User: How can a nanobody grip a surface where oily side chains sit among charged ones, given that burying the first kind risks stripping water from the second? My target is a DUF3562 domain-containing protein from Mycobacteriaceae.

Target: MAAKTEEQVFTEIETRLTAKFADLPPARVTTVIDGARQQFAGSPIRDFVPLLVERRAEQELARLLADDAAR

Starting nanobody: EVQLVESGGGLVQPGGSLTLSCAASGFTFSTYTMAWYRQAPGKKRELVAGILDDGSLKYMDSVKGRFTISRDNAKNSVYLQMNSLRAEDTAVYYCAALKFPPGYSGSVTVYWGQGTLVTVSS

Computed backbone of the complex, before any changes:
Amino acid sequence: MAAKTEEQVFTEIETRLTAKFADLPPARVTTVIDGARQQFAGSPIRDFVPLLVERRAEQELARLLADDAAR
Amino acid sequence: EVQLVESGGGLVQPGGSLTLSCAASGFTFSTYTMAWYRQAPGKKRELVAGILDDGSLKYMDSVKGRFTISRDNAKNSVYLQMNSLRAEDTAVYYCAALKFPPGYSGSVTVYWGQGTLVTVSS
Repeated sequence: MAAKTEEQVFTEIETRLTAKFADLPPARVTTVIDGARQQFAGSPIRDFVPLLVERRAEQELARLLADDAAR
Repeated sequence: EVQLVESGGGLVQPGGSLTLSCAASGFTFSTYTMAWYRQAPGKKRELVAGILDDGSLKYMDSVKGRFTISRDNAKNSVYLQMNSLRAEDTAVYYCAALKFPPGYSGSVTVYWGQGTLVTVSS
């Protein structure tokens, strides 16, 4: 099979993180992922961008979940 | 001066195994993403496997389950264990060191080794 496109990989990331952070609204998960993607949009080497985006988004979502729990 | 020195390439029969090594110097190894790329004749150089500074892993689909990348930050070295080799794995394998800006869309620093040839043939 041909390799997945970058967009297909991000669809999988969004599904995974939405499920992991189910206590956050799905739209908030999407917003965090999109923000992280924007940080790497200009990278000329794309091989690691989805991994870096997922790492950044997961860190931010964990912070947001902790803030919500502290309310 | 940056140096990446690959070793471990050679001729092997299908189904065989090889371990590639890459010894690095001249940069702060632990902060770099380390990777193996390969280039077969007439093809573009493609990622085989990568290991980020935090240990996160990436493999191309065709090598998952057969190849394992690892790093030893104390020895400034990265390794590629290649098992169940196939003729399609024949290529020059390059060690690469990549520094991504922290979350920036900025310049990526890339260093390349000279390559080590892997030939998988009967």

Advisor: It has to match both shape and chemistry. All structures and binding changes here are computed, not measured. Numbering runs sequentially along each chain, not by an antibody scheme. Each round edits the template, meaning the best design so far.

User: Binder Gly50, in the CDR2 loop, grazes target Phe48. Does Gly50 to Leu make the association less stable?

Advisor: Yes, it is predicted to be far less stable. No reliable pose emerges, perhaps because there is no room for a side chain.

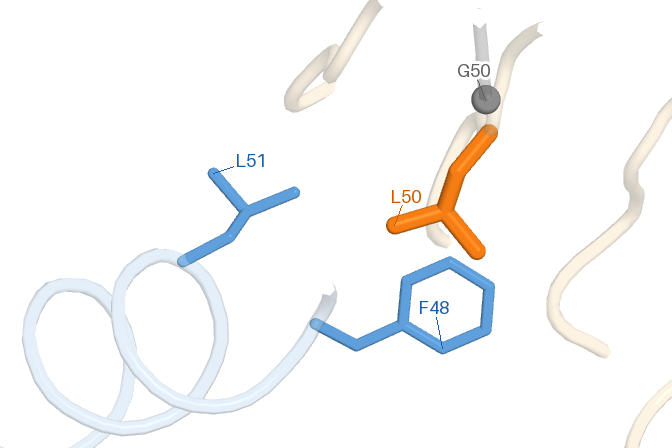
Gly50 to Leu near target Phe48 and Leu51, with the old side chain gray, the new one orange and target residues blue. In every panel, a dashed line is a polar contact in that particular model; the text goes by what most predictions agree on, which may be fewer bonds.

User: Binder Asp54, in CDR2, lies against target Arg55 in a salt bridge. How does binding shift, if at all, with Asp54 to Tyr?

Advisor: Predicted binding hardly shifts, so Asp54 stays. Tyrosine rests on Arg55 and hydrogen-bonds to the backbone of target Leu51, which may offset the lost charge pair.

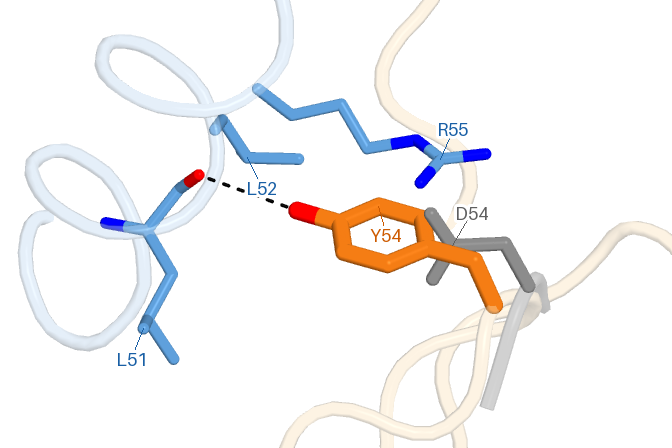
Asp54 to Tyr, with target Leu51, Leu52 and Arg55.

User: Binder Thr33, in CDR1, contacts target Phe48. Should I expect Thr33 to Ile to boost binding?

Advisor: Yes, a boost is predicted, and Ile33 enters the template. It reaches both target Phe48 and Leu52, probably because it keeps threonine's branched shape while replacing the hydroxyl with hydrocarbon. Binder Phe100 also gains target Phe40, and binder Lys58 replaces Ser56 against target Leu51.

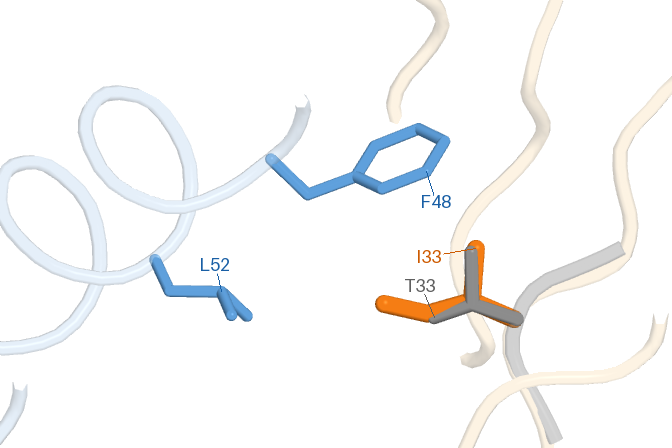
Thr33 to Ile, with target Phe48 and Leu52.

User: With binder Ile33 on target Phe48 and Leu52, does the Ile33 to Glu variant bind more tightly than the template?

Advisor: No, modelled binding is far weaker, with no dependable pose. Burying a charge against those oily residues is probably costly.

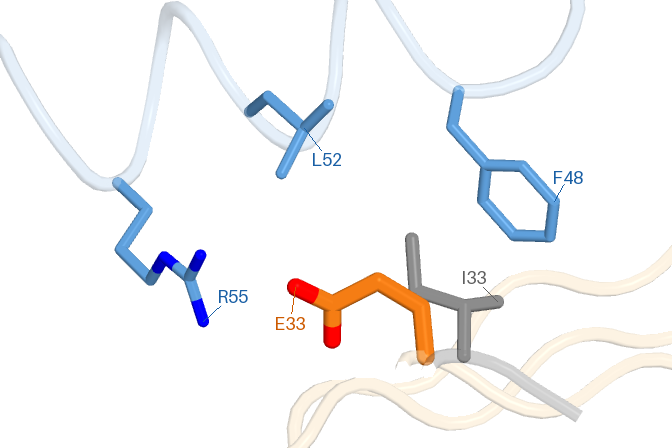
Ile33 to Glu, with target Phe48, Leu52 and Arg55.

User: Binder Lys58, in CDR2, lies along target Asp47, Phe48 and Leu51. True or false: Lys58 to Trp would outperform the template.

Advisor: False, it is predicted to underperform. Tryptophan keeps only the Leu51 contact. A flexible chain with a positive tip may suit this partly oily, partly acidic patch better than a rigid ring.

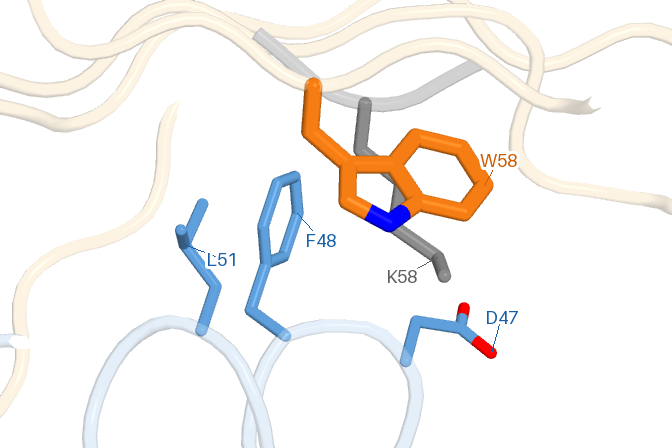
Lys58 to Trp, with target Asp47, Phe48 and Leu51.

User: Back at binder Ile33, against target Phe48 and Leu52, what does Ile33 to Asn do to affinity?

Advisor: It sharply reduces predicted affinity, leaving no trustworthy pose. Even a neutral amide seems too polar here.

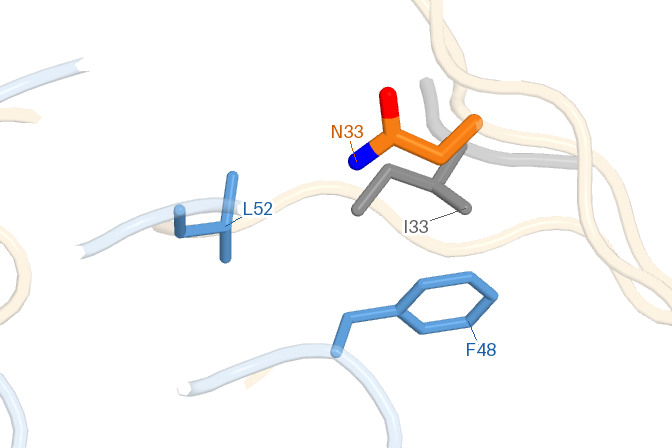
Ile33 to Asn, with target Phe48 and Leu52.

User: Binder Asp53, in CDR2, forms a salt bridge with target Arg55. Does Asp53 to Phe destabilize the association?

Advisor: Yes, computed stability falls. The ring leans on Arg55 but apparently cannot make up for the charge pair. Binder framework residue Tyr37 also loses its packing against target Asp47.

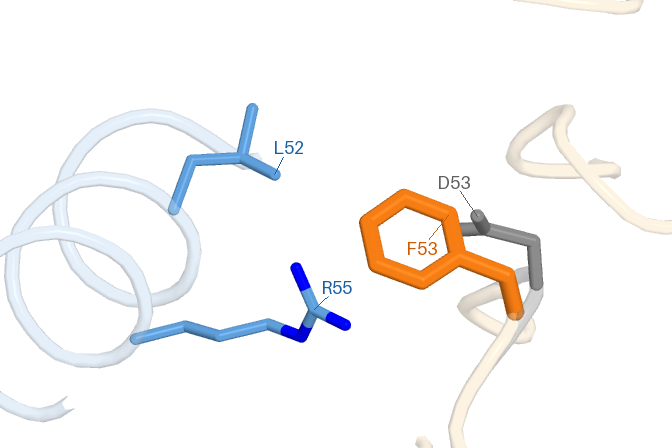
Asp53 to Phe, with target Leu52 and Arg55.

User: Binder Gly50 only brushes target Phe48. How does binding shift with Gly50 to Ile?

Advisor: It shifts steeply downward in the prediction, without a convincing pose. Like leucine, isoleucine probably crowds Phe48 despite being hydrophobic.

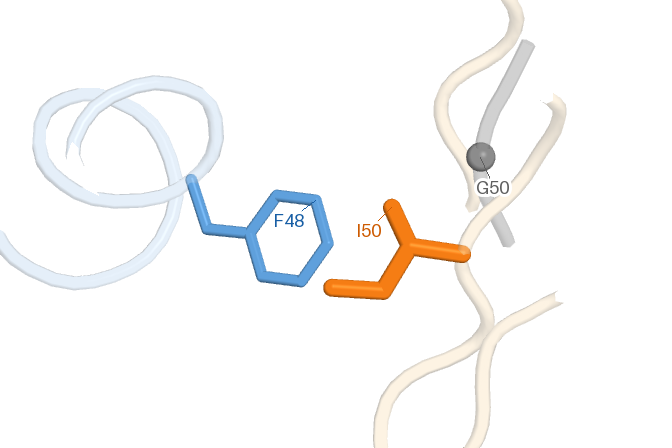
Gly50 to Ile, with target Phe48.

User: Should I expect a boost from Asp53 to Gln, where the binder pairs with target Arg55?

Advisor: No, expect a decline. Glutamine makes no lasting target contact, and binder Lys58 loses target Leu51. This suggests that polarity alone cannot replace the negative charge.

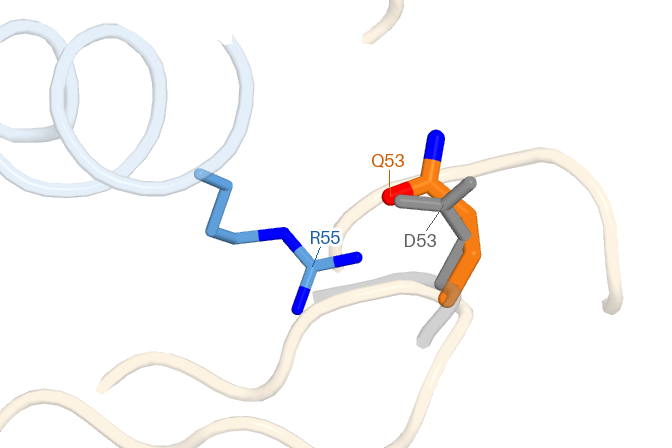
Asp53 to Gln, with target Arg55.

User: Does Gly50 to Asp, where the binder skims target Phe48, give tighter binding than the template?

Advisor: No, predicted binding is far weaker, and no credible pose appears. Aspartate may add a buried charge to the crowding. Gly50 stays.

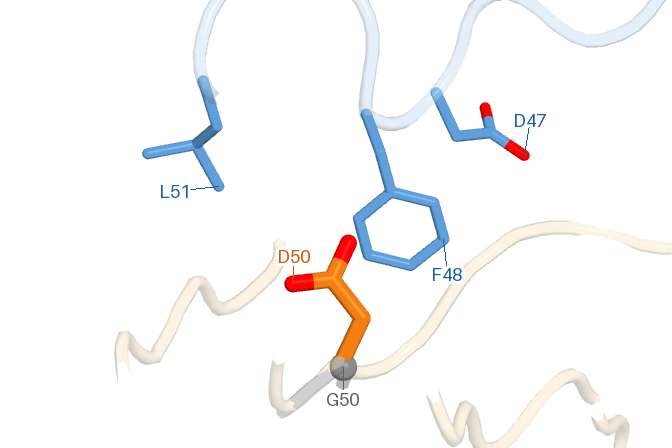
Gly50 to Asp, laid onto the earlier design's pose, with target Asp47, Phe48 and Leu51.

User: Binder Phe100, in CDR3, sits against target Phe40, Ile45 and Leu52. True or false: Phe100 to Tyr would outperform the template.

Advisor: True, as modelled, and Tyr100 is carried forward. It keeps those contacts, adds target Ser43 and Phe48, and hydrogen-bonds to the backbone of Ile45. The hydroxyl likely anchors the ring to the target's loop while preserving its hydrophobic fit.

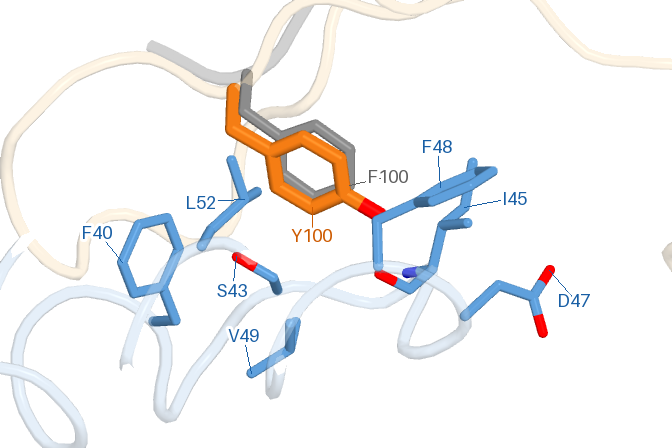
Phe100 to Tyr, with target residues including Phe40, Ser43, Ile45, Phe48 and Leu52.

User: Binder Ile33 still meets target Phe48 and Leu52. What does Ile33 to Met do to affinity?

Advisor: It reduces computed affinity. Methionine touches the same pair, while binder Tyr100 loses target Phe48 and binder Val108 gains target Pro44. A compact, branched side chain may fit better than a long, flexible one.

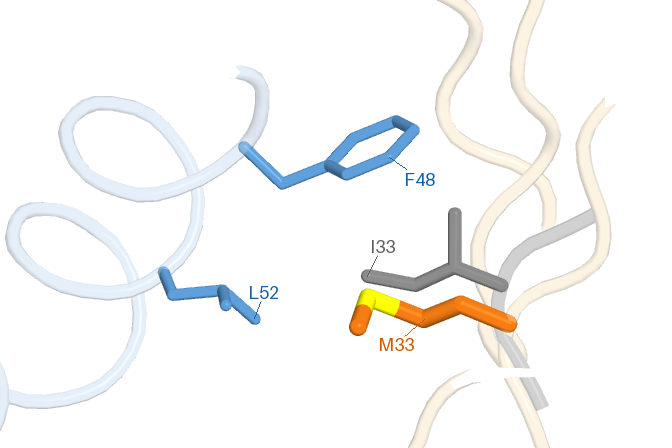
Ile33 to Met, with target Phe48 and Leu52.

User: The binder's own Leu52, in CDR2, rests on target Phe48 and Leu51. Does Leu52 to Asp make the association less stable?

Advisor: Yes, much less stable in the prediction. Aspartate keeps Leu51 and forms a salt bridge with target Arg55, but gives up Phe48. Binder Ser56 also replaces Lys58 against target Leu51. The new charge pair apparently cannot repay the lost hydrophobic cover.

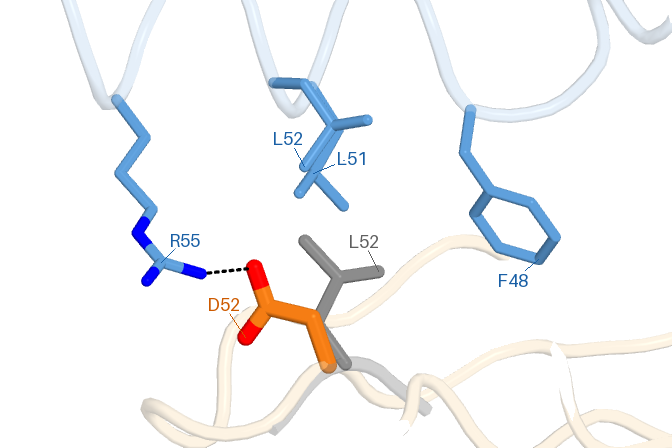
Binder Leu52 to Asp, with target Phe48, Leu51, Leu52 and Arg55.

User: Binder Tyr104, in CDR3, lies against target Gln39, and their backbones share a hydrogen bond. How does binding shift with Tyr104 to Pro?

Advisor: Predicted binding shifts upward, and Pro104 joins the template. Proline scarcely reaches Gln39, while binder Val108 gains target Pro44. These contacts don't readily explain the gain, though proline may stiffen the loop helpfully.

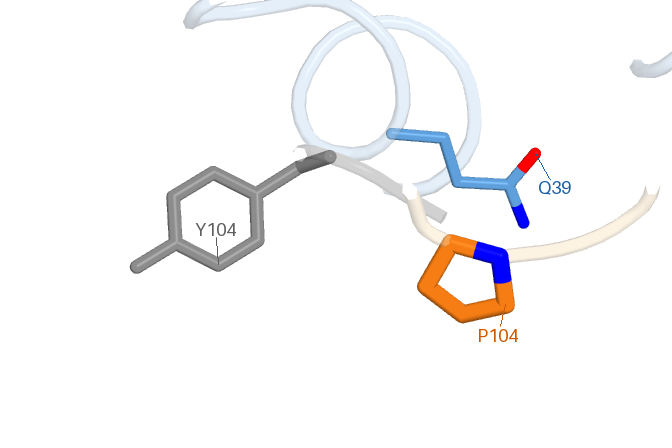
Tyr104 to Pro, with the old binder laid onto the new pose beside target Gln39.

User: Binder Pro101, also in CDR3, just brushes target Arg56. Should I expect Pro101 to Arg to boost binding?

Advisor: Yes, a boost is expected, and the template takes Arg101. Arginine only grazes target Gln39, but binder Pro102 now meets target Phe40, and the backbone of binder Gly103 hydrogen-bonds with Gln39, including its backbone. The benefit probably comes from the loop settling differently.

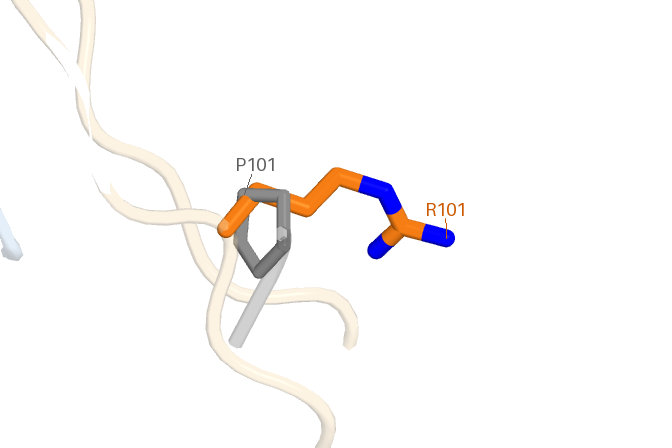
Pro101 to Arg, with no target residue close enough to draw.

User: Binder Tyr100 touches target Phe40, Ser43, Ile45, Phe48 and Leu52, and hydrogen-bonds to the Ile45 backbone. Does the Tyr100 to Val variant bind more tightly?

Advisor: No, modelled binding is weaker. Valine keeps only Phe40 and Leu52. It lacks the hydroxyl and seems too short to span the pocket.

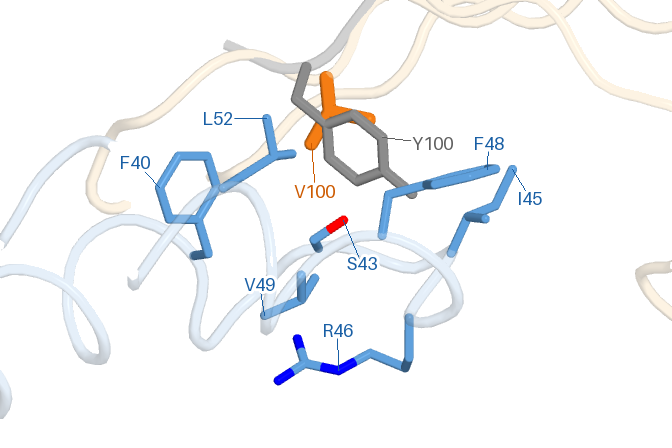
Tyr100 to Val, with target residues including Phe40, Ile45, Phe48 and Leu52.

User: Binder Asp53 retains its salt bridge to target Arg55. True or false: Asp53 to Glu would outperform the template.

Advisor: False, they are predicted to roughly tie, so Asp53 stays. Glutamate keeps the bridge, suggesting that charge matters more here than length.

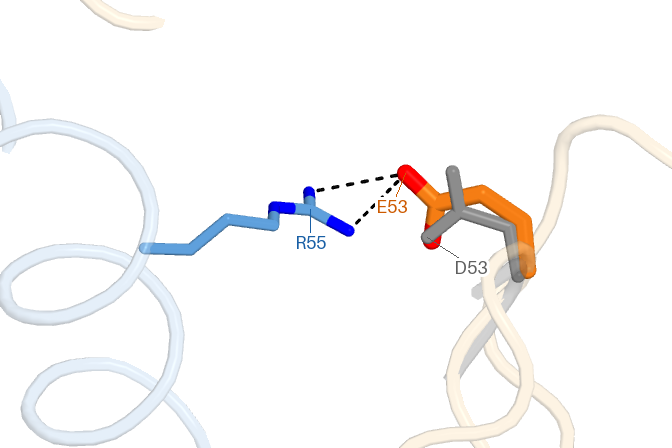
Asp53 to Glu, with target Arg55.

User: Binder Tyr100 spans the pocket between target Phe40, Ile45 and Leu52. What does Tyr100 to Arg do to affinity?

Advisor: It greatly reduces predicted affinity. Arginine loses tyrosine's contacts and sits near target Arg55, where like charges probably repel. Binder Gly103 loses its hydrogen bonds to target Gln39, and binder Val108 trades target Pro44 for Phe40.

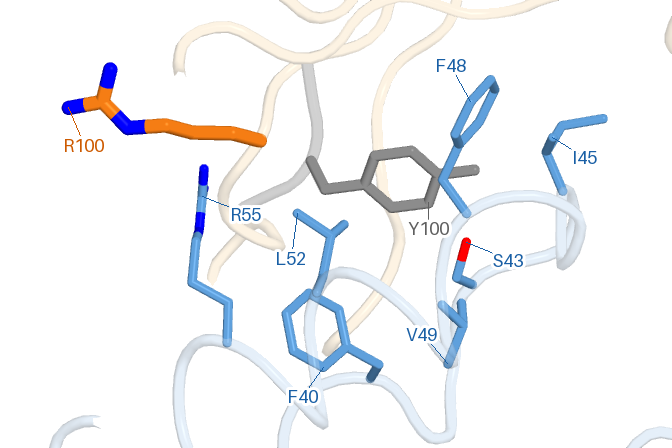
Tyr100 to Arg, with target residues including Phe40, Ile45, Leu52 and Arg55.

User: Which design is best overall?

Advisor: The one carrying Thr33 to Ile, Phe100 to Tyr, Tyr104 to Pro and Pro101 to Arg. It is predicted to bind far better than the start, with a confidently modelled interface.

Final nanobody: EVQLVESGGGLVQPGGSLTLSCAASGFTFSTYIMAWYRQAPGKKRELVAGILDDGSLKYMDSVKGRFTISRDNAKNSVYLQMNSLRAEDTAVYYCAALKYRPGPSGSVTVYWGQGTLVTVSS

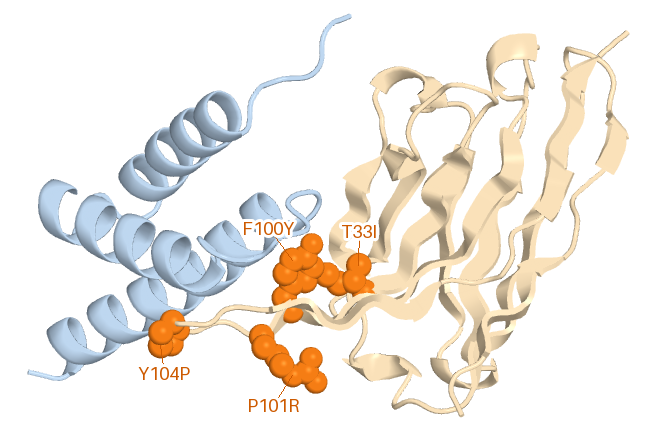
The final complex, with the target pale blue, the binder pale orange and side chains that differ from the start as orange spheres.

User: What does this target want from a binder?

Advisor: The predictions favor close hydrophobic cover over target Phe48 and its neighbors. On the binder, that means branched Ile33, nonpolar Leu52 and glycine at 50, apparently to leave room. Binder Ala35, Leu47 and Leu98 also contact Phe48, and Tyr37 hydrogen-bonds to target Asp47, though no round tests them.

Binder position 100 does best with tyrosine, whose ring fills the pocket beside target Phe40 while it hydrogen-bonds to the Ile45 backbone. Around this core, the predictions favor an acid at binder position 53 facing target Arg55, flexible lysine at 58, and Arg101 and Pro104, which seem to act through loop shape. Position 54 accepts aspartate or tyrosine.

They disfavor added bulk at binder position 50, an acid, amide or longer chain at 33, an acid at 52, a neutral residue at 53, a bulky ring at 58, and a small or positive side chain at 100.